# Fitting a minibinder to the copper chaperone PCu(A)C

This site on PCu(A)C, a copper chaperone from Spongiibacter, poses a problem of mixed chemistry. Methionines, leucines and prolines offer greasy surface to bury, but among them lie histidines, amides and arginines, which are costly to strip of water unless given new partners. A small helical binder has to accommodate both kinds of surface.

The target sequence is: MTPYRPIITLIALLVTPWASALEIDGAYVRGLPPTQKNTAAFFTVINNGAAEICLRAGSSAAAERLEIHRHRHNNGMMSMQRQEELCVPPGARAEFAPGGTHLMLLNLHRPLRHGDKVELSLDVVGMGEQTFTAPVISVLKQADAPKTQSHHGHHGHGGDK

The starting binder is: MDKRFEKLLDEFVKYAKKEMGGKELDADLVEDLSLEFLKKKGIHSQSYILYFGQQAIKRLQSQ

Modelled complex:
Amino acid sequence: MTPYRPIITLIALLVTPWASALEIDGAYVRGLPPTQKNTAAFFTVINNGAAEICLRAGSSAAAERLEIHRHRHNNGMMSMQRQEELCVPPGARAEFAPGGTHLMLLNLHRPLRHGDKVELSLDVVGMGEQTFTAPVISVLKQADAPKTQSHHGHHGHGGDK
Amino acid sequence: MDKRFEKLLDEFVKYAKKEMGGKELDADLVEDLSLEFLKKKGIHSQSYILYFGQQAIKRLQSQ
């Protein structure tokens, strides 16, 4: 009499979490006088993954609402436009910089001063909120962190002005 | 570059210099003055106001 042992084929569904990392680099919040109720955050979003990542503004305990805004030029007039979603292709990055795309903090619950730390989030479509911490930096201490425009900004060093 | 932005910036920088009265650059004062200046010009976009104040401080630093 042969005992039958069924061979249990364990089909392990390898549910690997996506190892693609959304990376937030160089984050800071602009420090403003305590009378001002709105400010902005700047950072670089890096998509190290193999799939497109789409972002929306998340939240912060520091403000009533966050919004993604960008510069827009219509008929030679500069304006700012709210952007609901920004997508970053695989292996690409998106810059949130002064004079470009930025994350607005609207209706601050308290003043934010140089040296404060603020927790912010982006809502990543299909992945939930991704939180990060940004220091508050005043414009004078940020110096001239603006855009690099282009036309080849190198070679400025020989000019004596 | 945006002609209206630059014209407003030139006008504001002159105004801000008078308000500081030759004293050291006061970035908080400049930010507050720029907000009110732009509101009086009918500009209410907070992104615009923040960028304008930054450019105003930068220009005042270079003078």

All structures and outcomes here are computed predictions, untested by experiment. Each candidate makes one or more swaps in the running best, initially the starting binder, and swapped residues always belong to the binder.

## 1. Asp28 to Gly

When it comes to Asp28 to Gly, predicted binding gets far worse. In helix 2, Asp28 rests against target Pro33 and forms a salt bridge with target Arg113. With glycine, no reliable binding arrangement emerges. Losing the side chain may be responsible, as may glycine's tendency to loosen helices.

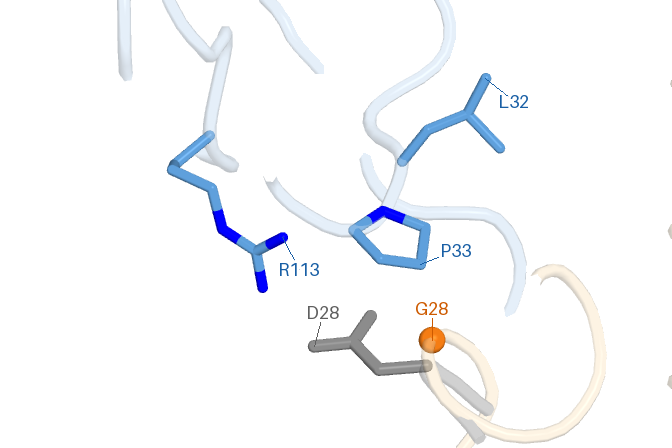
Asp28 to Gly is overlaid on the earlier pose, with the old side chain gray, the new residue orange, and target Leu32, Pro33 and Arg113 blue. Throughout, dashed lines are the polar contacts of just the one model drawn; the text goes by what most predictions agree on, which may be fewer bonds.

## 2. Ser45 to Asn

The predicted outcome for Ser45 to Asn, compared with the running best, is a gain in binding. In the loop before helix 3, serine only grazes target Met80. Asparagine lies against it and hydrogen bonds to its backbone, probably thanks to its longer reach. Binder Leu50 also picks up contact with target Asn38. Asn45 is carried forward.

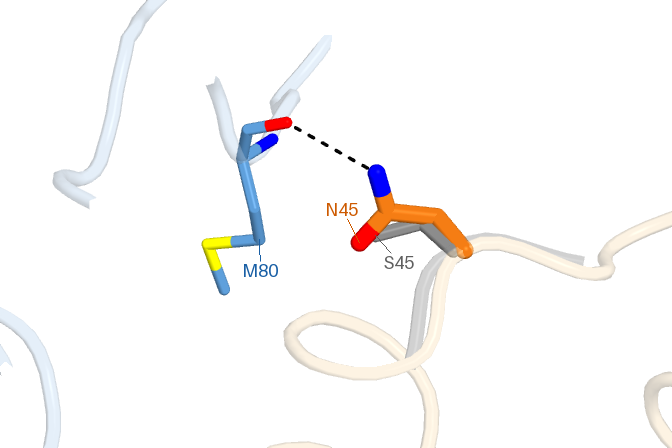
Ser45 to Asn is shown beside target Met80.

## 3. Asp2 to Glu, Arg4 to Val, Leu50 to Ile

Versus the running best, these swaps give far worse predicted binding. Asp2 holds target Met77 and Met78, Arg4 has no steady partner, and Leu50 in helix 3 nestles among target Leu32, Asn38, Thr39 and Met104. The candidate cannot be placed with confidence. Isoleucine branches nearer the backbone and may fit poorly, but no swap is isolated.

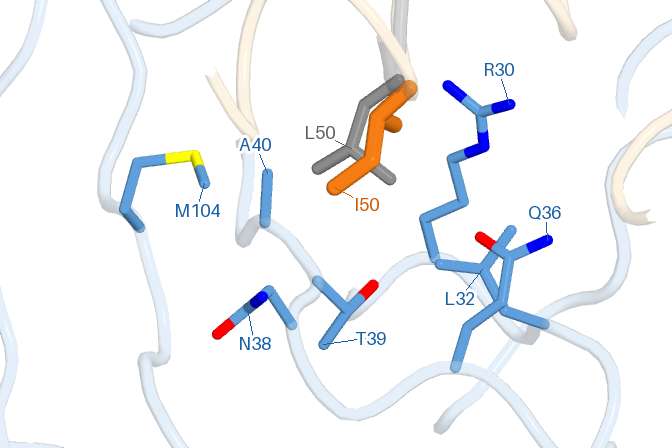
Leu50 to Ile is overlaid on the earlier pose near target Leu32, Thr39 and Met104.

## 4. Asp2 to Ser

Benchmarked against the running best, Asp2 to Ser ranks far lower for predicted binding. From the opening loop, aspartate touches target Met77 and Met78 and hydrogen bonds to the latter's backbone. Serine yields no dependable pose, suggesting that a short, neutral side chain cannot secure this end of the binder.

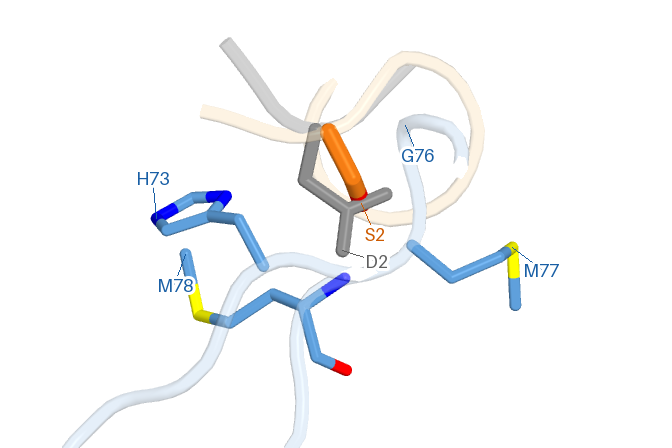
Asp2 to Ser is overlaid on the earlier pose near target Met77 and Met78.

## 5. Phe5 to Leu, Glu31 to Asp, Gln46 to Arg

These swaps are expected to leave the binder far less able to bind. Beforehand, Phe5 in helix 1 leans on target Met78, Glu31 in helix 2 pairs with target Arg30, and Gln46 in helix 3 hydrogen bonds to target Asn38. Afterward, the placement is too uncertain to say which change matters.

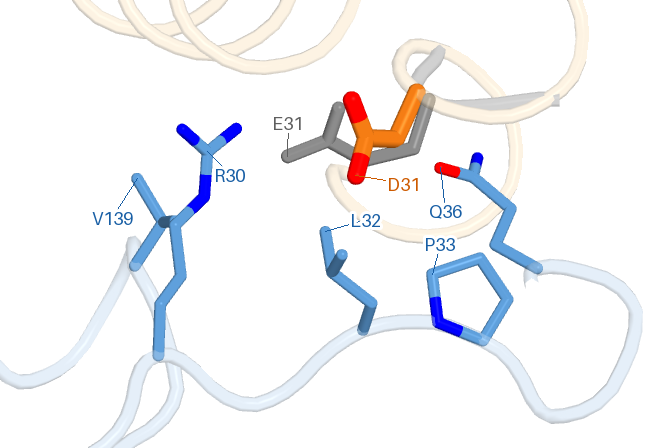
Glu31 to Asp is overlaid on the earlier pose near target Arg30, Leu32, Pro33 and Gln36.

## 6. Met1 to Ile, Asp28 to Leu, Leu50 to Phe

With this trio, modelled binding gets worse. The binder sits differently: Leu28 takes over target Leu32, Thr39 and Met104, formerly covered by Leu50, while Phe50 moves to target Val139. Ile1 finds no steady partner. The ring may be too bulky for leucine's place, or the new leucine may compete for it.

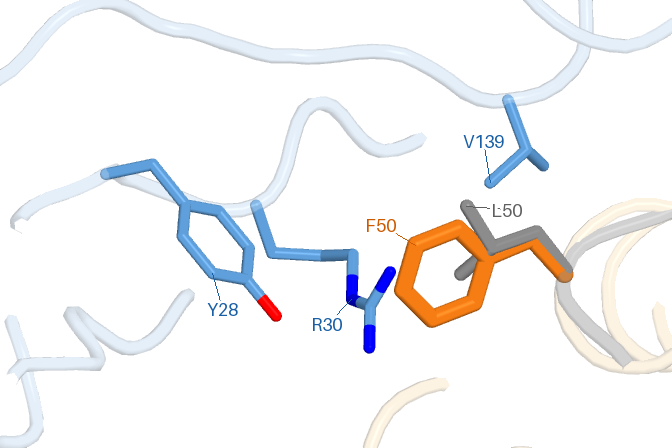
Leu50 to Phe appears near target Tyr28, Arg30 and Val139, with the old binder overlaid on the new pose.

## 7. Met1 to Phe, Tyr48 to Phe, Gln61 to Met

The computed binding outcome for these swaps, relative to the running best, is a large loss. Met1 and Tyr48 only brush the target beforehand, while Gln61, late in helix 3, lies against target Leu140. The candidate has no trustworthy pose, and those modest contacts do not explain why.

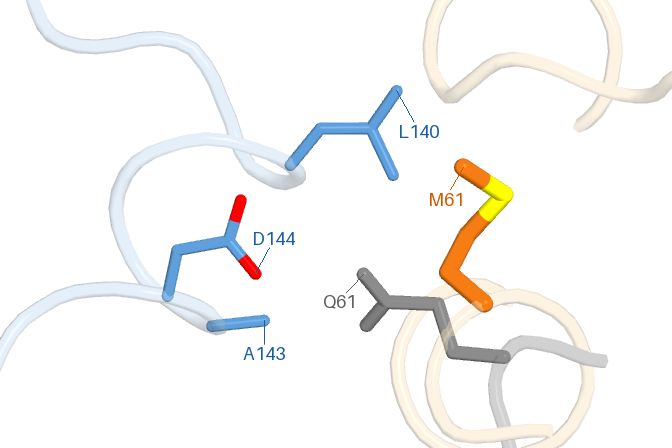
Gln61 to Met is overlaid on the earlier pose near target Leu140, Ala143 and Asp144.

## 8. Arg4 to Ser, Ala27 to Leu, Glu31 to Asp

Versus the running best, this candidate is predicted to bind far worse. No convincing complex emerges. Ala27 in helix 2 sits against target Leu140, where leucine might be crowded, and shortening Glu31 might disturb its salt bridge to target Arg30. Neither idea is tested alone, and the swap at Arg4 could also contribute.

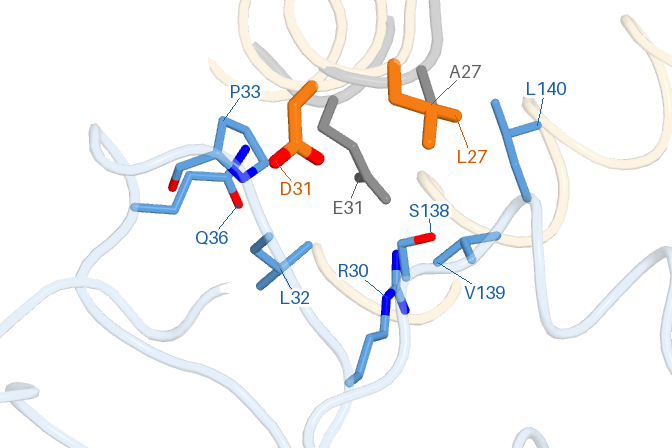
Glu31 to Asp and Ala27 to Leu are overlaid on the earlier pose near target Arg30 and Leu140.

## 9. Tyr51 to Phe

Set against the running best, Tyr51 to Phe ranks about equally for predicted binding. From helix 3, either ring contacts target His71, Met78, Met80, Pro98 and Gly99, so the hydroxyl appears to add little. The running best keeps tyrosine.

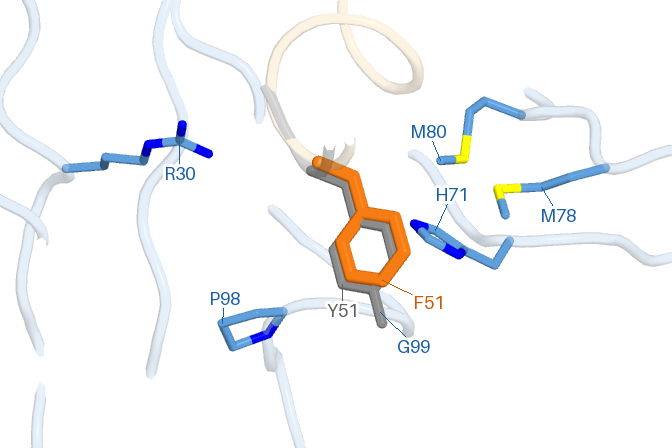
Tyr51 to Phe is shown among target His71, Met78, Met80, Pro98 and Gly99.

## 10. Gln54 to Glu

Gln54 to Glu is expected to leave the binder better able to bind. In helix 3, glutamine rests on target Arg30 and Pro98. Glutamate keeps those contacts and adds a salt bridge to Arg30, a hydrogen bond to target Gln142 and contact with target Val139, which binder Lys58 now also reaches. Pairing opposite charges plausibly helps, and Glu54 is carried forward.

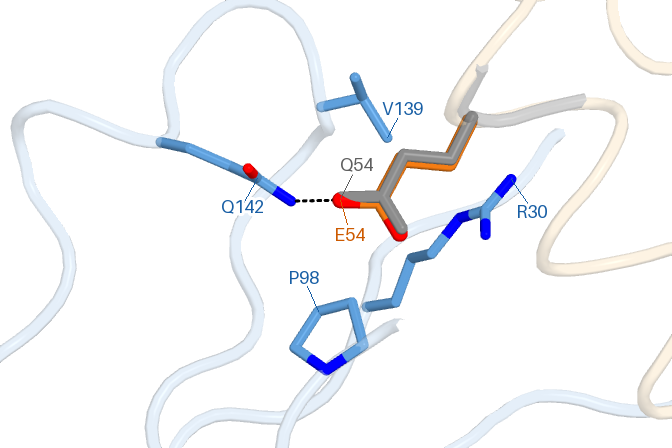
Gln54 to Glu is shown with target Arg30, Pro98, Val139 and Gln142.

## 11. Glu31 to Asp, Gln46 to Ala, Glu54 to Phe

When these swaps come together, predicted binding gets better. Asp31 preserves the salt bridge to target Arg30, while Ala46 touches target Asn38 without the former hydrogen bond. Phe54 gives up glutamate's polar bonds but still covers target Pro98 and Val139.

Elsewhere, binder Leu50 trades target Asn38 for Ala40, binder Asp32 loses its hydrogen bond to target Gln36, and binder Lys58 leaves target Val139. Burying a ring against nonpolar surface may outweigh these losses, though no single swap can claim the credit. All three are carried forward.

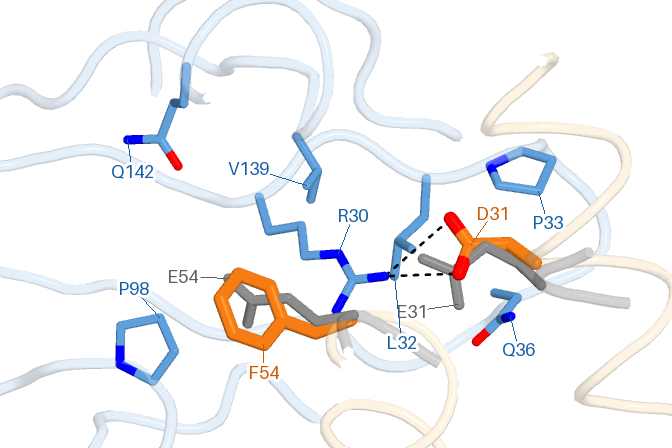
Glu31 to Asp and Glu54 to Phe are shown with target Arg30, Pro33, Pro98 and Val139.

## 12. Met1 to Tyr

The predicted outcome for Met1 to Tyr, with the running best as reference, is a large loss of binding. At the start of the chain, both residues merely skim target Gly76, so the contacts do not explain the drop.

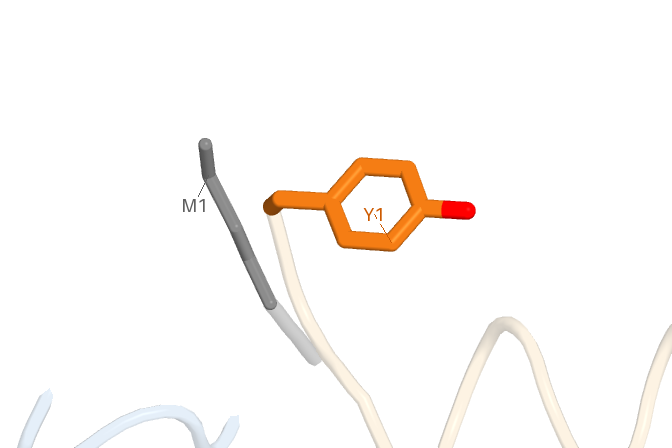
Met1 to Tyr is shown with no target residue close enough to draw.

## 13. Met1 to Gln

Versus the running best, the Met1 to Gln candidate is predicted to bind about equally well. Glutamine makes the same glancing contact with target Gly76, suggesting that methionine supplies nothing special here. Met1 stays.

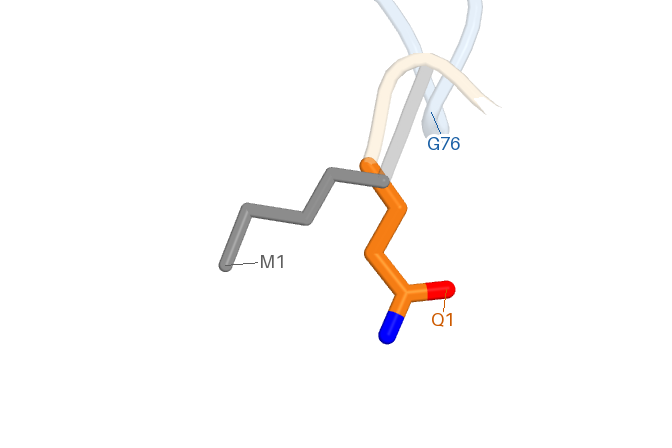
Met1 to Gln is shown near target Gly76.

## 14. Asp32 to Asn, Ala46 to Gln, Phe54 to Met

Benchmarked against the running best, this combination ranks lower for predicted binding. Yet Asn32 in helix 2 adds a hydrogen bond to target Gln36, Gln46 regains one to target Asn38, and Met54 reaches target Arg30 and Phe42 as well as Pro98 and Val139. These gains do not explain the loss, although new hydrogen bonds need not repay the cost of shedding water.

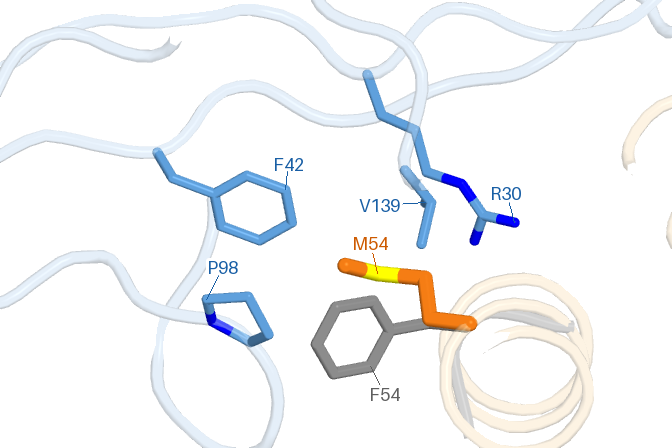
Phe54 to Met is shown with target Arg30, Phe42, Pro98 and Val139.

## 15. Lys3 to Ile, Ser47 to Gly, Leu50 to Pro

These swaps are expected to leave the binder much less able to bind. Ser47's hydrogen bonds to target His69 and His102 give way to a backbone bond from Gly47 to target His71, and Pro50 retains only target Leu32. The pose shifts, with Ile3 bonding to the backbone of target Met78 as binder Asp2 lets go. Glycine and proline may both destabilize helix 3, but their effects cannot be separated.

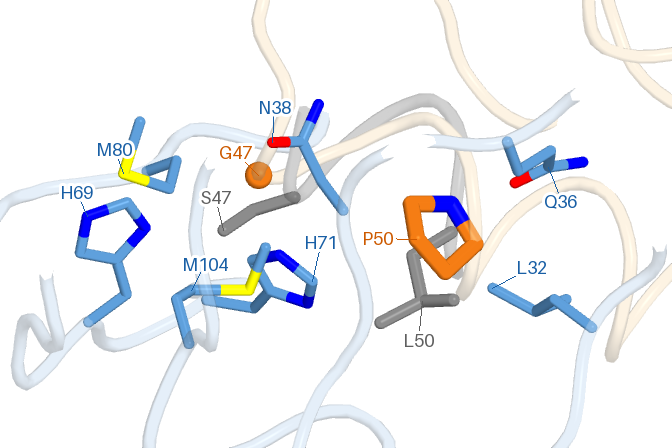
Leu50 to Pro and Ser47 to Gly are shown with target Leu32, His69, His71 and Met104.

## 16. Tyr51 to Thr

As for Tyr51 to Thr, modelled binding gets far worse. Tyrosine spans target His71, Met78, Met80 and Gly99, whereas threonine reaches only Met80. Since phenylalanine is tolerated in candidate 9, the broad ring is probably what matters.

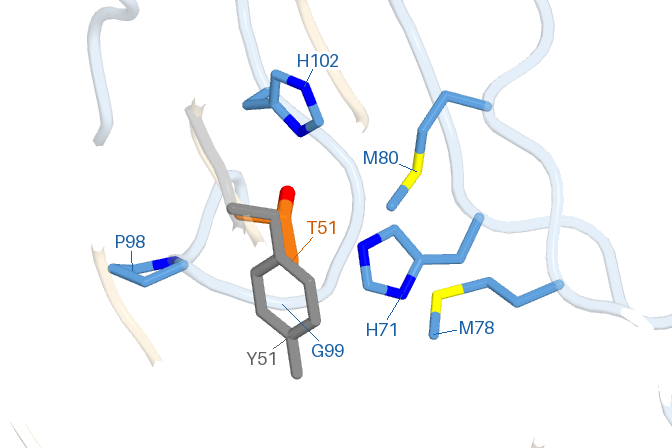
Tyr51 to Thr is shown with target His71, Met78, Met80 and Gly99.

## 17. Leu25 to Phe, Asp28 to Glu, Tyr51 to Phe

The computed binding outcome for these swaps, against the running best, is a large loss. Beforehand, loop residue Leu25 touches target Leu140, Asp28 pairs with target Arg113, and Tyr51 covers target Met78 and Met80. Afterward, no reliable pose remains. Phe51 is harmless alone in an earlier background, so suspicion falls tentatively on the larger residues at 25 and 28.

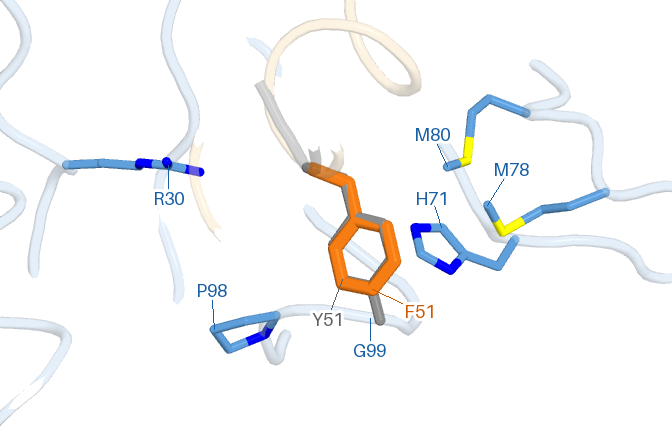
Tyr51 to Phe is overlaid on the earlier pose near target His71, Met78 and Met80.

## What the target wants

The overall best is candidate 11, which is predicted to bind far better than the start, with a confidently modelled interface. Its net swaps are Glu31 to Asp, Ser45 to Asn, Gln46 to Ala and Gln54 to Phe.

Its sequence is: MDKRFEKLLDEFVKYAKKEMGGKELDADLVDDLSLEFLKKKGIHNASYILYFGFQAIKRLQSQ

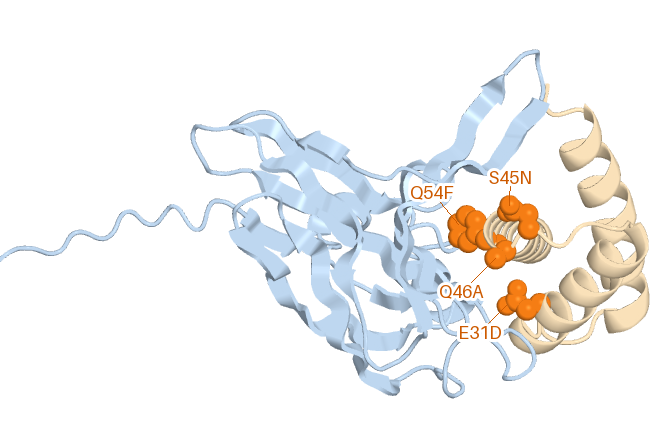
The final complex shows the target in pale blue and the binder in pale orange, with side chains that differ from the start as orange spheres.

The predictions favor a largely nonpolar face on helix 3: leucine at 50 against target Leu32, Thr39, Ala40 and Met104, and an aromatic ring at 51 across target His71, Met78 and Met80. Position 54 benefits from glutamate paired with target Arg30, while phenylalanine over target Pro98 and Val139 fares better still in company with Asp31 and Ala46. Binder Leu25, Ala27, Ile57 and Gln61 gather around target Leu140, though none is tested alone.

Around this face, the predictions favor well-placed polar groups: aspartate at 2 for the backbone of target Met78, aspartate at 28 near target Arg113, an acid at 31 for target Arg30, and asparagine at 45 beside target Met80, although its hydrogen bond is absent from the final model. Binder Ser47 supplies a partner for target His69 and His102.

They disfavor shrinking Asp2, Asp28 or Tyr51, and placing tyrosine at position 1. Every candidate that replaces Leu50 also loses, though always alongside other swaps. Such grouped results deserve caution, since Asp31 appears both in heavy predicted losses and in the best design.